The target is a porin from Burkholderia.

Target sequence: GVSTQGYQNYPGFTNAIYGDYLNAARAQKVFGVGASYQVLPIVKLLVVFTNTNFQQGSAGHDATFQNYEISTIVTPTPALTLSAGYTYTTGRDHATGGVPKYKQFNLSAEYALSKRTTVYVMGAYQKAAGDAAVAQIAGFNPSSNQKQAVGRAGIRHVF

Starting binder, a minibinder of 67 residues: SRFFFFFFFPPPLYIYAFVYEGDSPEAIRRADQVRRDFVEALRRDPDDPDFDAILAYFRARARPPPR

In silico complex, binder last:
Amino acid sequence: GVSTQGYQNYPGFTNAIYGDYLNAARAQKVFGVGASYQVLPIVKLLVVFTNTNFQQGSAGHDATFQNYEISTIVTPTPALTLSAGYTYTTGRDHATGGVPKYKQFNLSAEYALSKRTTVYVMGAYQKAAGDAAVAQIAGFNPSSNQKQAVGRAGIRHVF
Amino acid sequence: SRFFFFFFFPPPLYIYAFVYEGDSPEAIRRADQVRRDFVEALRRDPDDPDFDAILAYFRARARPPPR
Repeated sequence: GVSTQGYQNYPGFTNAIYGDYLNAARAQKVFGVGASYQVLPIVKLLVVFTNTNFQQGSAGHDATFQNYEISTIVTPTPALTLSAGYTYTTGRDHATGGVPKYKQFNLSAEYALSKRTTVYVMGAYQKAAGDAAVAQIAGFNPSSNQKQAVGRAGIRHVF
Repeated sequence: SRFFFFFFFPPPLYIYAFVYEGDSPEAIRRADQVRRDFVEALRRDPDDPDFDAILAYFRARARPPPR
């Protein structure tokens, strides 16, 4: 069969605001901390904080972003995994002095067809705020406005 | 150069941290993948058969300084 890498993340848990900053960066530094807690046998809570610095080539100025993420993972059966998450992003564009902000909700459902094959669906909704003019979810083109909703379905297979 | 750290506590609580720096086009693109992989590690059950593979992957990326 054809394989899809089993360690690859689903787009629903990554934020998308880094597009132009990532593409223009000469260097990127990230630190993060996260915790998981098994609240109930089928319910796990996750929190993640990341701080990202982008160093831009020509000006030498940074753009800095903090992400605050909370999510839950629910496994109603051994084969079914449901996820919901929320990410708040606030940044600073040192070139303009702007403070872009983004709020993103993610949902996903994952079903194991076998030990090696999983099908999934996921969706995300992002609203830009503060000095952010447009929404952009990771892996997608910028929206025409401050709101963006996306969806994806796929199959993951591990050999 | 990059550094990647994992901290584990007894169940039901696990705490993880990482630091990563990319300063080439390839390393910069990979930094976002490292963050995504970190989130995937948080999703995994430590008793999951694939968890040891995830740990090995991250430990390989958290290289000690040269002797």

All structures and binding outcomes below are computational estimates, and none has been measured.

The first variant is Tyr16→Gln/Phe18→Val, on the binder's second strand. Tyr16 and Phe18 form backbone hydrogen bonds with target Gly34 and Gly32, and Phe18 also rests against target Val30, Gly32 and Thr50. With these replacements, contact with the target is predicted to weaken. No reliable pose emerges. Valine may be too short to cover the flat patch around a glycine, although Gln16 could share the blame.

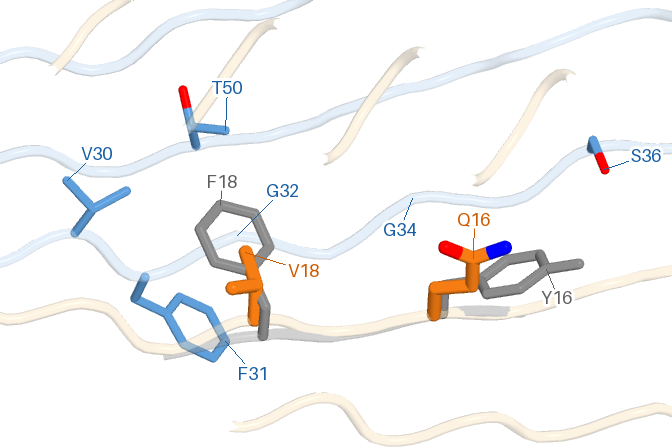
Tyr16→Gln/Phe18→Val near target Val30, Gly32, Gly34 and Thr50, with old side chains gray, new ones orange and target residues blue. The close-ups each come from a single predicted structure, whose polar contacts are dashed; only those that persist from model to model count as bonds in the text.

Phe58→Met alters a residue in the binder's second helix that has no steady target contact. The variant is predicted to bind about as tightly as the reference, the best design so far, and is set aside. Methionine makes no steady contact either, and a hydrogen bond from binder Arg44 to target Lys44 lapses without apparent cost.

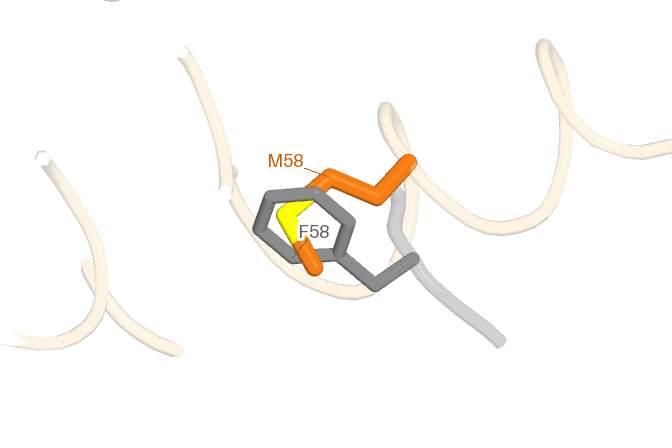
Phe58→Met, with the old binder laid onto the new pose and no target residue close enough to draw.

Leu42→Val/Phe58→Met adds a replacement in the first helix, where Leu42 touches target Gly34, Ala35 and Leu46. The computation gives tighter binding, and this variant becomes the reference. Val42 meets target Val48, while binder Phe18 gains target Phe31 and binder Asp45 forms a salt bridge with target Lys44. Since Met58 alone is neutral, valine is the likely cause, perhaps because a shorter side chain seats the helix better against the target's sheet.

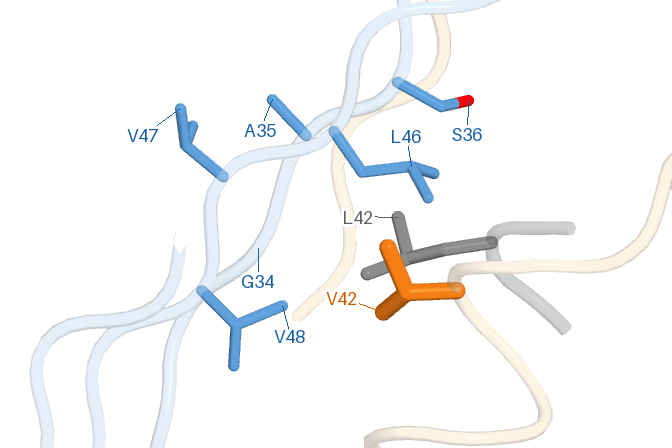
Leu42→Val beside target Gly34, Ala35, Leu46 and Val48.

In Asp23→Gln/Arg43→Tyr, the loop residue Asp23 only grazes target Arg26 and Ala27. Arg43, in the first helix, lies against target Gly12, Leu46 and Ile73 and hydrogen-bonds to Lys44 and Ser83. The pair is expected to weaken the complex greatly, and no dependable pose is found. A rigid ring probably cannot reproduce arginine's combination of a flexible stem and a polar tip, though the replacements are not tested separately.

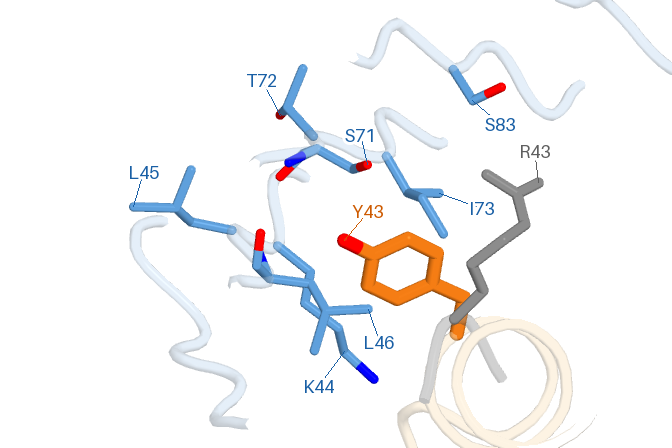
Arg43→Tyr among target Lys44, Leu46, Ile73 and Ser83.

Tyr14→Asp changes a second-strand residue whose backbone pairs with target Ser36. After this replacement, the predicted affinity is much lower. The backbone bond survives and new contacts even appear elsewhere, so the contacts do not explain the loss. Aspartate is a poor strand former and may destabilize the segment that pairs with the target.

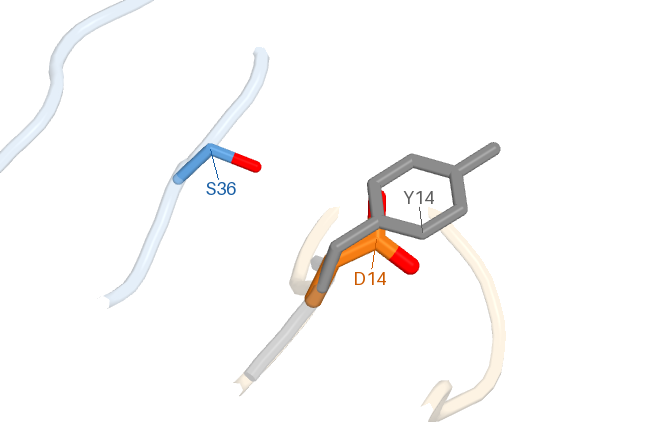
Tyr14→Asp opposite target Ser36.

Ala31→Gly removes a methyl group that rests on target Gln28 from the binder's first helix. Contact with the target is predicted to strengthen, and Gly31 enters the reference. Glycine hardly reaches Gln28, but binder Arg35 now meets target Tyr18 and binder Arg36 meets target Thr14. Glycine usually costs helix stability, so the gain suggests that the extra room lets the helix settle more favorably.

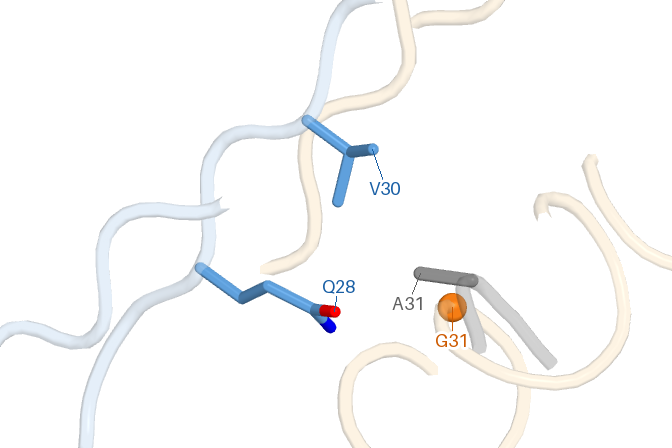
Ala31→Gly near target Gln28 and Val30.

Asp32→Glu/Val42→Arg alters the same helix, where Asp32 touches target Tyr18 and Val42 touches target Leu46 and Val48. This variant is predicted to bind far less tightly than the reference. Glu32 keeps Tyr18 and adds target Phe13, whereas Arg42 loses Val48, and neighboring Arg43 loses its bond to target Lys44. A long, charged side chain at a nonpolar site is the likelier culprit.

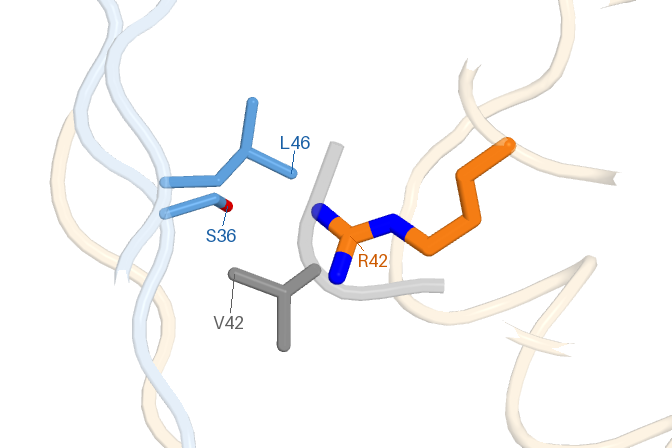
Val42→Arg near target Ser36 and Leu46, with the old binder laid onto the new pose.

Phe18→Met/Tyr20→His returns to the second strand. Phe18 covers target Val30, Phe31 and Gly32, and the Tyr20 backbone pairs with Val30. The computed result is weaker binding. Both backbone pairings persist and His20 touches Val30, but Met18 gives up Phe31 and the binder's Asp45 salt bridge disappears. Both variants lacking Phe18 suggest that a broad ring suits this patch, though neither isolates it.

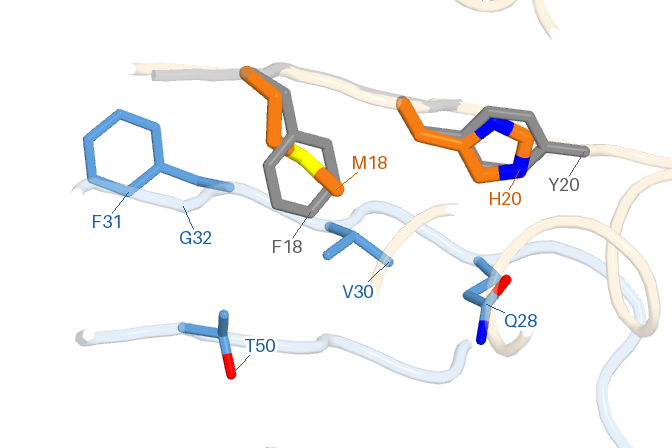
Phe18→Met/Tyr20→His across from target Val30, Phe31 and Gly32.

Ile28→Leu/Gly31→Ile lies in the first helix. Ile28 nestles against target Leu22 and the stretch from Ala25 to Gln28, while Gly31 only brushes that glutamine. These replacements are expected to weaken the complex severely. Leu28 gains a hydrogen bond to target Gln28 but loses Arg26 and Ala27, and Ile31 presses on target Gln28 and Val30. Crowding at position 31 would fit glycine's advantage over alanine, but the altered shape at 28 may also contribute.

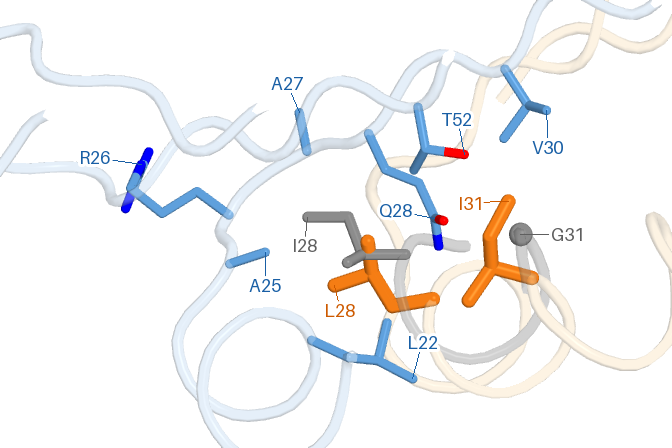
Ile28→Leu/Gly31→Ile beside target Leu22, Ala25 through Gln28, and Val30.

Asp45→Val/Tyr57→Ile replaces the loop residue that forms a salt bridge with target Lys44 and a second-helix residue that touches target Tyr7. The predicted affinity is lower. Val45 scarcely reaches the lysine, and Ile57 contacts target Thr4 instead of Tyr7. The cost could come from a nonpolar group near a charge, from the lost aromatic contact, or from both.

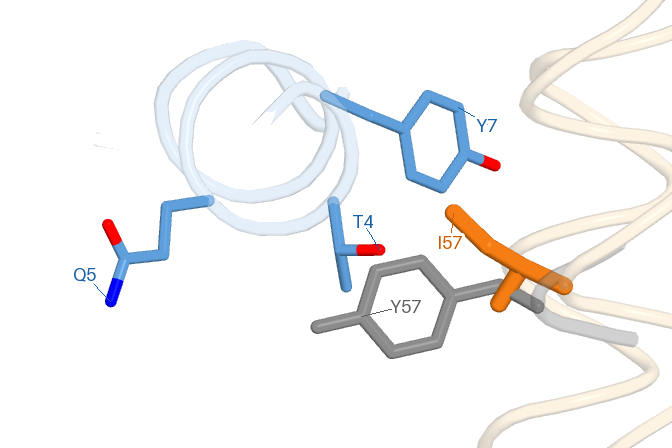
Tyr57→Ile near target Thr4, Gln5 and Tyr7.

In Tyr20→Met/Glu21→Met, both residues belong to the second strand, with Tyr20 pairing with target Val30 and Glu21 lying against target Lys29. Contact with the target is predicted to weaken sharply. The methionines keep these local contacts, but the pose shifts, parting binder Arg35 from target Tyr18 and binder Asp45 from target Lys44. Removing a negative charge beside Lys29 may matter, although no salt bridge is modelled there.

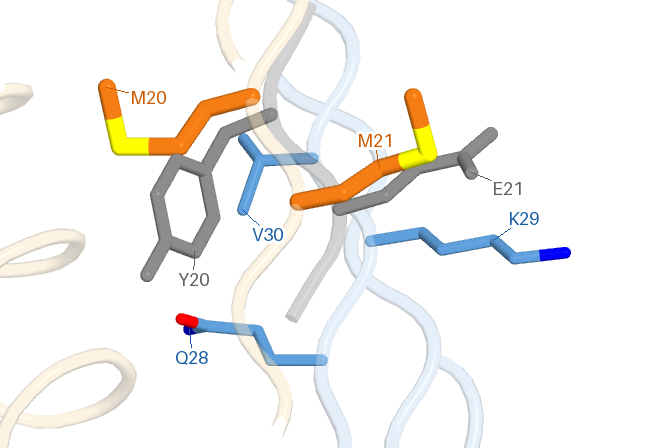
Tyr20→Met/Glu21→Met opposite target Gln28, Lys29 and Val30.

Leu13→Ile/Ile28→Gln changes a strand residue that touches target Tyr37 and the helix residue seated against target Leu22 and Ala25 through Gln28. The variant is predicted to bind less tightly than the reference. Ile13 retains Tyr37. The binder's new glutamine hydrogen-bonds to target Gln28 but, like leucine before it, loses Arg26 and Ala27. Isoleucine's branched shape seems to fit best here, although each alternative comes with a second replacement.

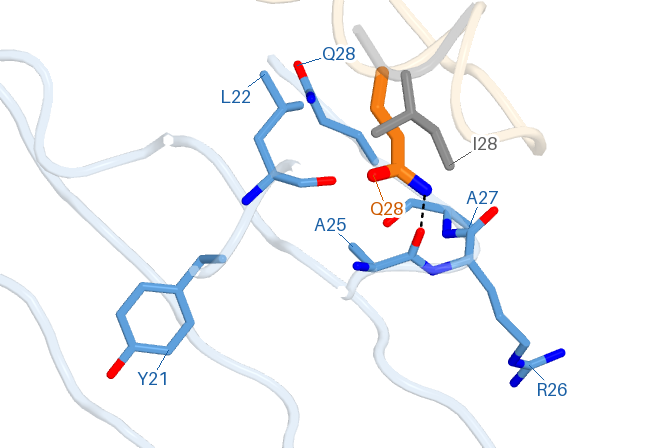
Ile28→Gln beside target Leu22 and Ala25 through Gln28.

Asp32→Glu/Ala41→Leu lengthens two side chains in the first helix. Asp32 touches target Tyr18, and Ala41 has no steady target contact. The computation gives tighter binding, and both replacements pass into the reference. Glu32 keeps Tyr18, Leu41 stays clear of the target, and binder Val42 gains target Gly34, while some contacts elsewhere lapse. Glutamate favors helices more than aspartate does, and leucine may improve internal packing, but the credit cannot be divided. The result also points to Arg42 as the liability in the earlier Glu32 variant.

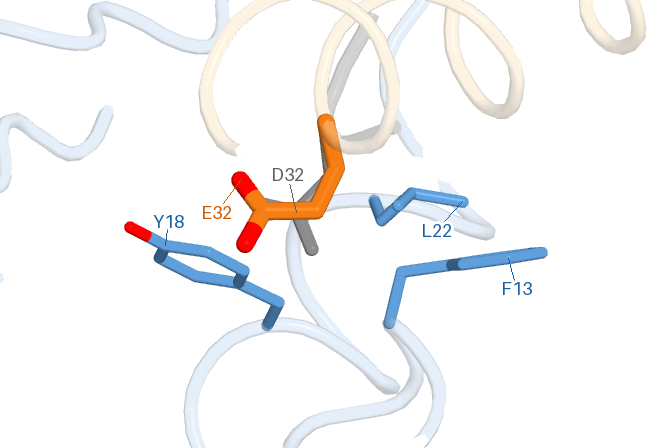
Asp32→Glu near target Phe13, Tyr18 and Leu22.

Arg63→Ala shortens a loop residue near the binder's C-terminus that has no steady target contact. It is expected to leave the complex essentially unchanged, and the reference keeps Arg63. Alanine is equally detached, so this charge seems to contribute little.

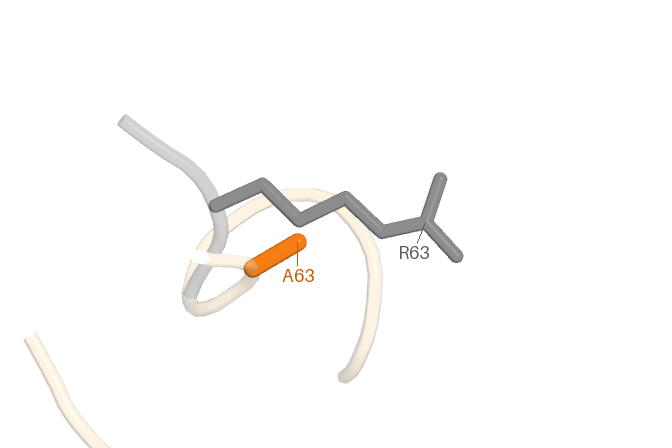
Arg63→Ala, with no target residue close enough to draw.

Phe7→Tyr adds a hydroxyl to a first-strand residue that makes no lasting contact with the target. The predicted affinity is about the same, and the replacement is not kept. Tyr7 also stays off the target. Binder Pro12 gains target Gln38 while binder Val42 loses target Gly34, small adjustments that may offset each other.

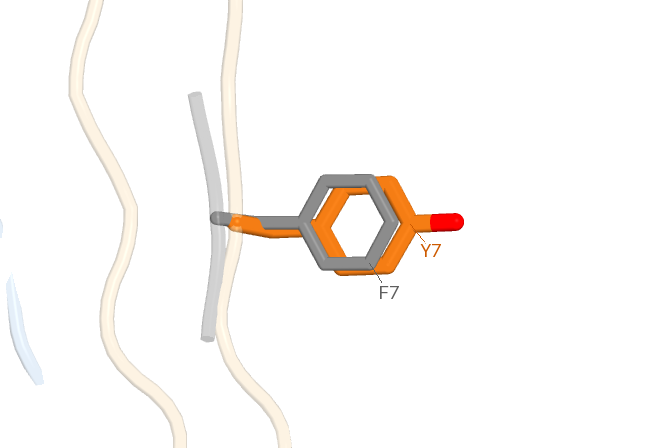
Phe7→Tyr, with no target residue near enough to show.

Ile15→Val trims a second-strand residue that only skims target Gly34 and Ala35. Contact with the target should persist much as before, according to the prediction, and Ile15 stays. Valine skims the same residues. Both side chains are β-branched and favor strands, which probably makes them interchangeable here.

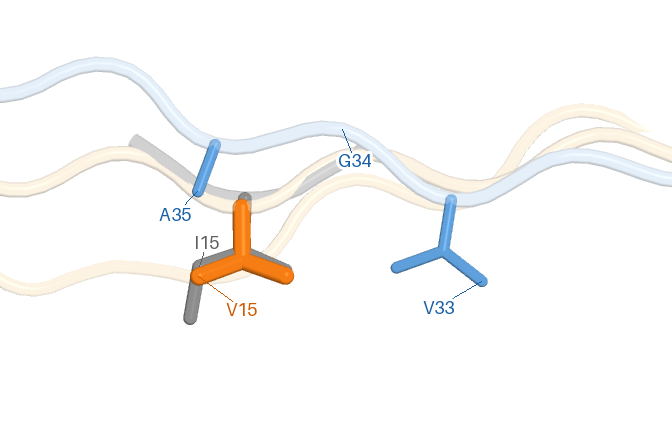
Ile15→Val near target Val33, Gly34 and Ala35.

Pro10→Leu falls in the first strand, at a position without steady target contact. This variant is predicted to bind more tightly and becomes the reference. Leu10 does not engage the target either, but nearby Pro12 regains its packing against target Gln38. Phe7→Tyr restored that contact with no net benefit, so it is an incomplete explanation. Replacing proline frees a backbone NH and may let the strand and adjoining turn adopt a better shape.

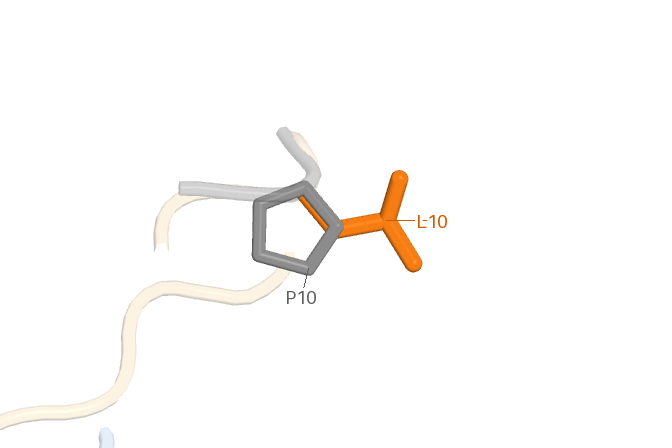
Pro10→Leu, with no target residue within drawing range.

In Tyr20→Lys/Asp45→Ser, Tyr20 both pairs with and rests on target Val30, and Asp45 forms the salt bridge with target Lys44. Computed binding is essentially unaltered, so the reference stands. Lys20 preserves both interactions with Val30, Ser45 barely reaches the lysine, and binder Arg43 loses target Ile73. Unless the replacements compensate for each other, neither the ring nor the salt bridge is essential. That shifts suspicion for the earlier losses toward Met18, Met21 and Ile57, or toward valine in particular at 45.

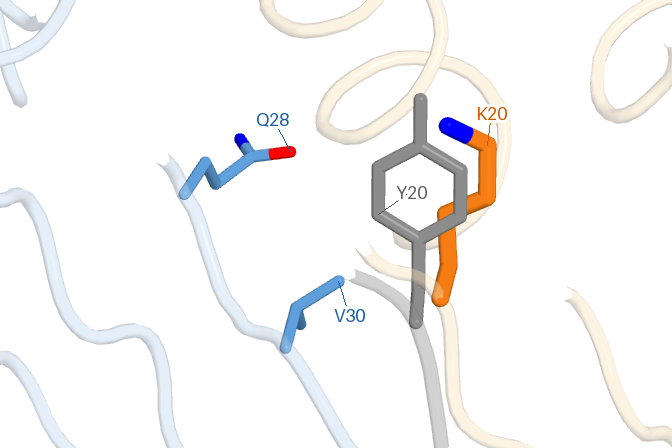
Tyr20→Lys near target Gln28 and Val30.

The best design overall carries Pro10→Leu/Ala31→Gly/Asp32→Glu/Ala41→Leu/Leu42→Val/Phe58→Met. It is predicted to bind far better than the starting binder, and its interface is modelled with confidence.

Final sequence: SRFFFFFFFLPPLYIYAFVYEGDSPEAIRRGEQVRRDFVELVRRDPDDPDFDAILAYMRARARPPPR

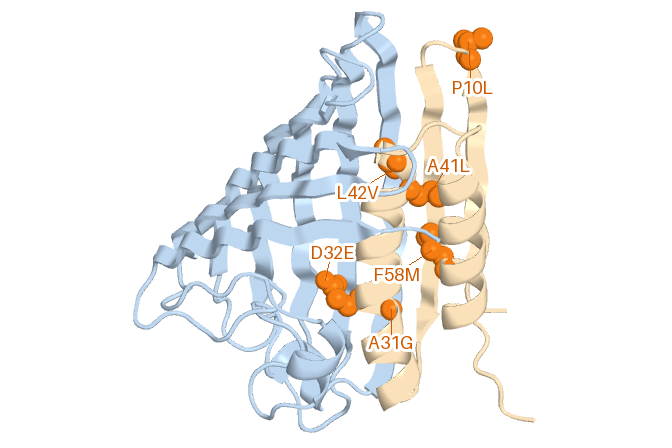
The whole final complex, with the target pale blue, the binder pale orange and the side chains that differ from the start as orange spheres.

The predictions favor a binder that extends the target's sheet and lays a helix across its face. The backbones of binder Pro12, Tyr14, Tyr16, Phe18, Tyr20 and Gly22 pair with the target strand from Gln38 back to Gln28. Along this stretch, the favored side chains suit a strand, with aromatics at 14, 16 and 18 and glutamate at 21 beside target Lys29. Position 15 accepts valine, and position 20 appears to accept lysine.

On the helix, the predictions favor isoleucine at 28 against target Leu22 and Ala25 through Gln28, glycine at 31, and glutamate at 32 against target Tyr18, the last together with Leu41. Binder Arg35 rests on target Val30 and Thr50, and binder Phe38 covers target Gly32 through Gly34 and Val48, though neither is varied. Position 42 does best with a compact nonpolar side chain facing target Gly34 and Val48, and position 43 with an arginine reaching target Lys44, Leu46, Ile73 and Ser83. Away from the contact surface, leucine is preferred to proline at 10.

The clearest thing to avoid is aspartate at 14. Paired replacements also argue against bulk at 31, a long charged residue at 42, and giving up Phe18, Glu21, Ile28 or Arg43.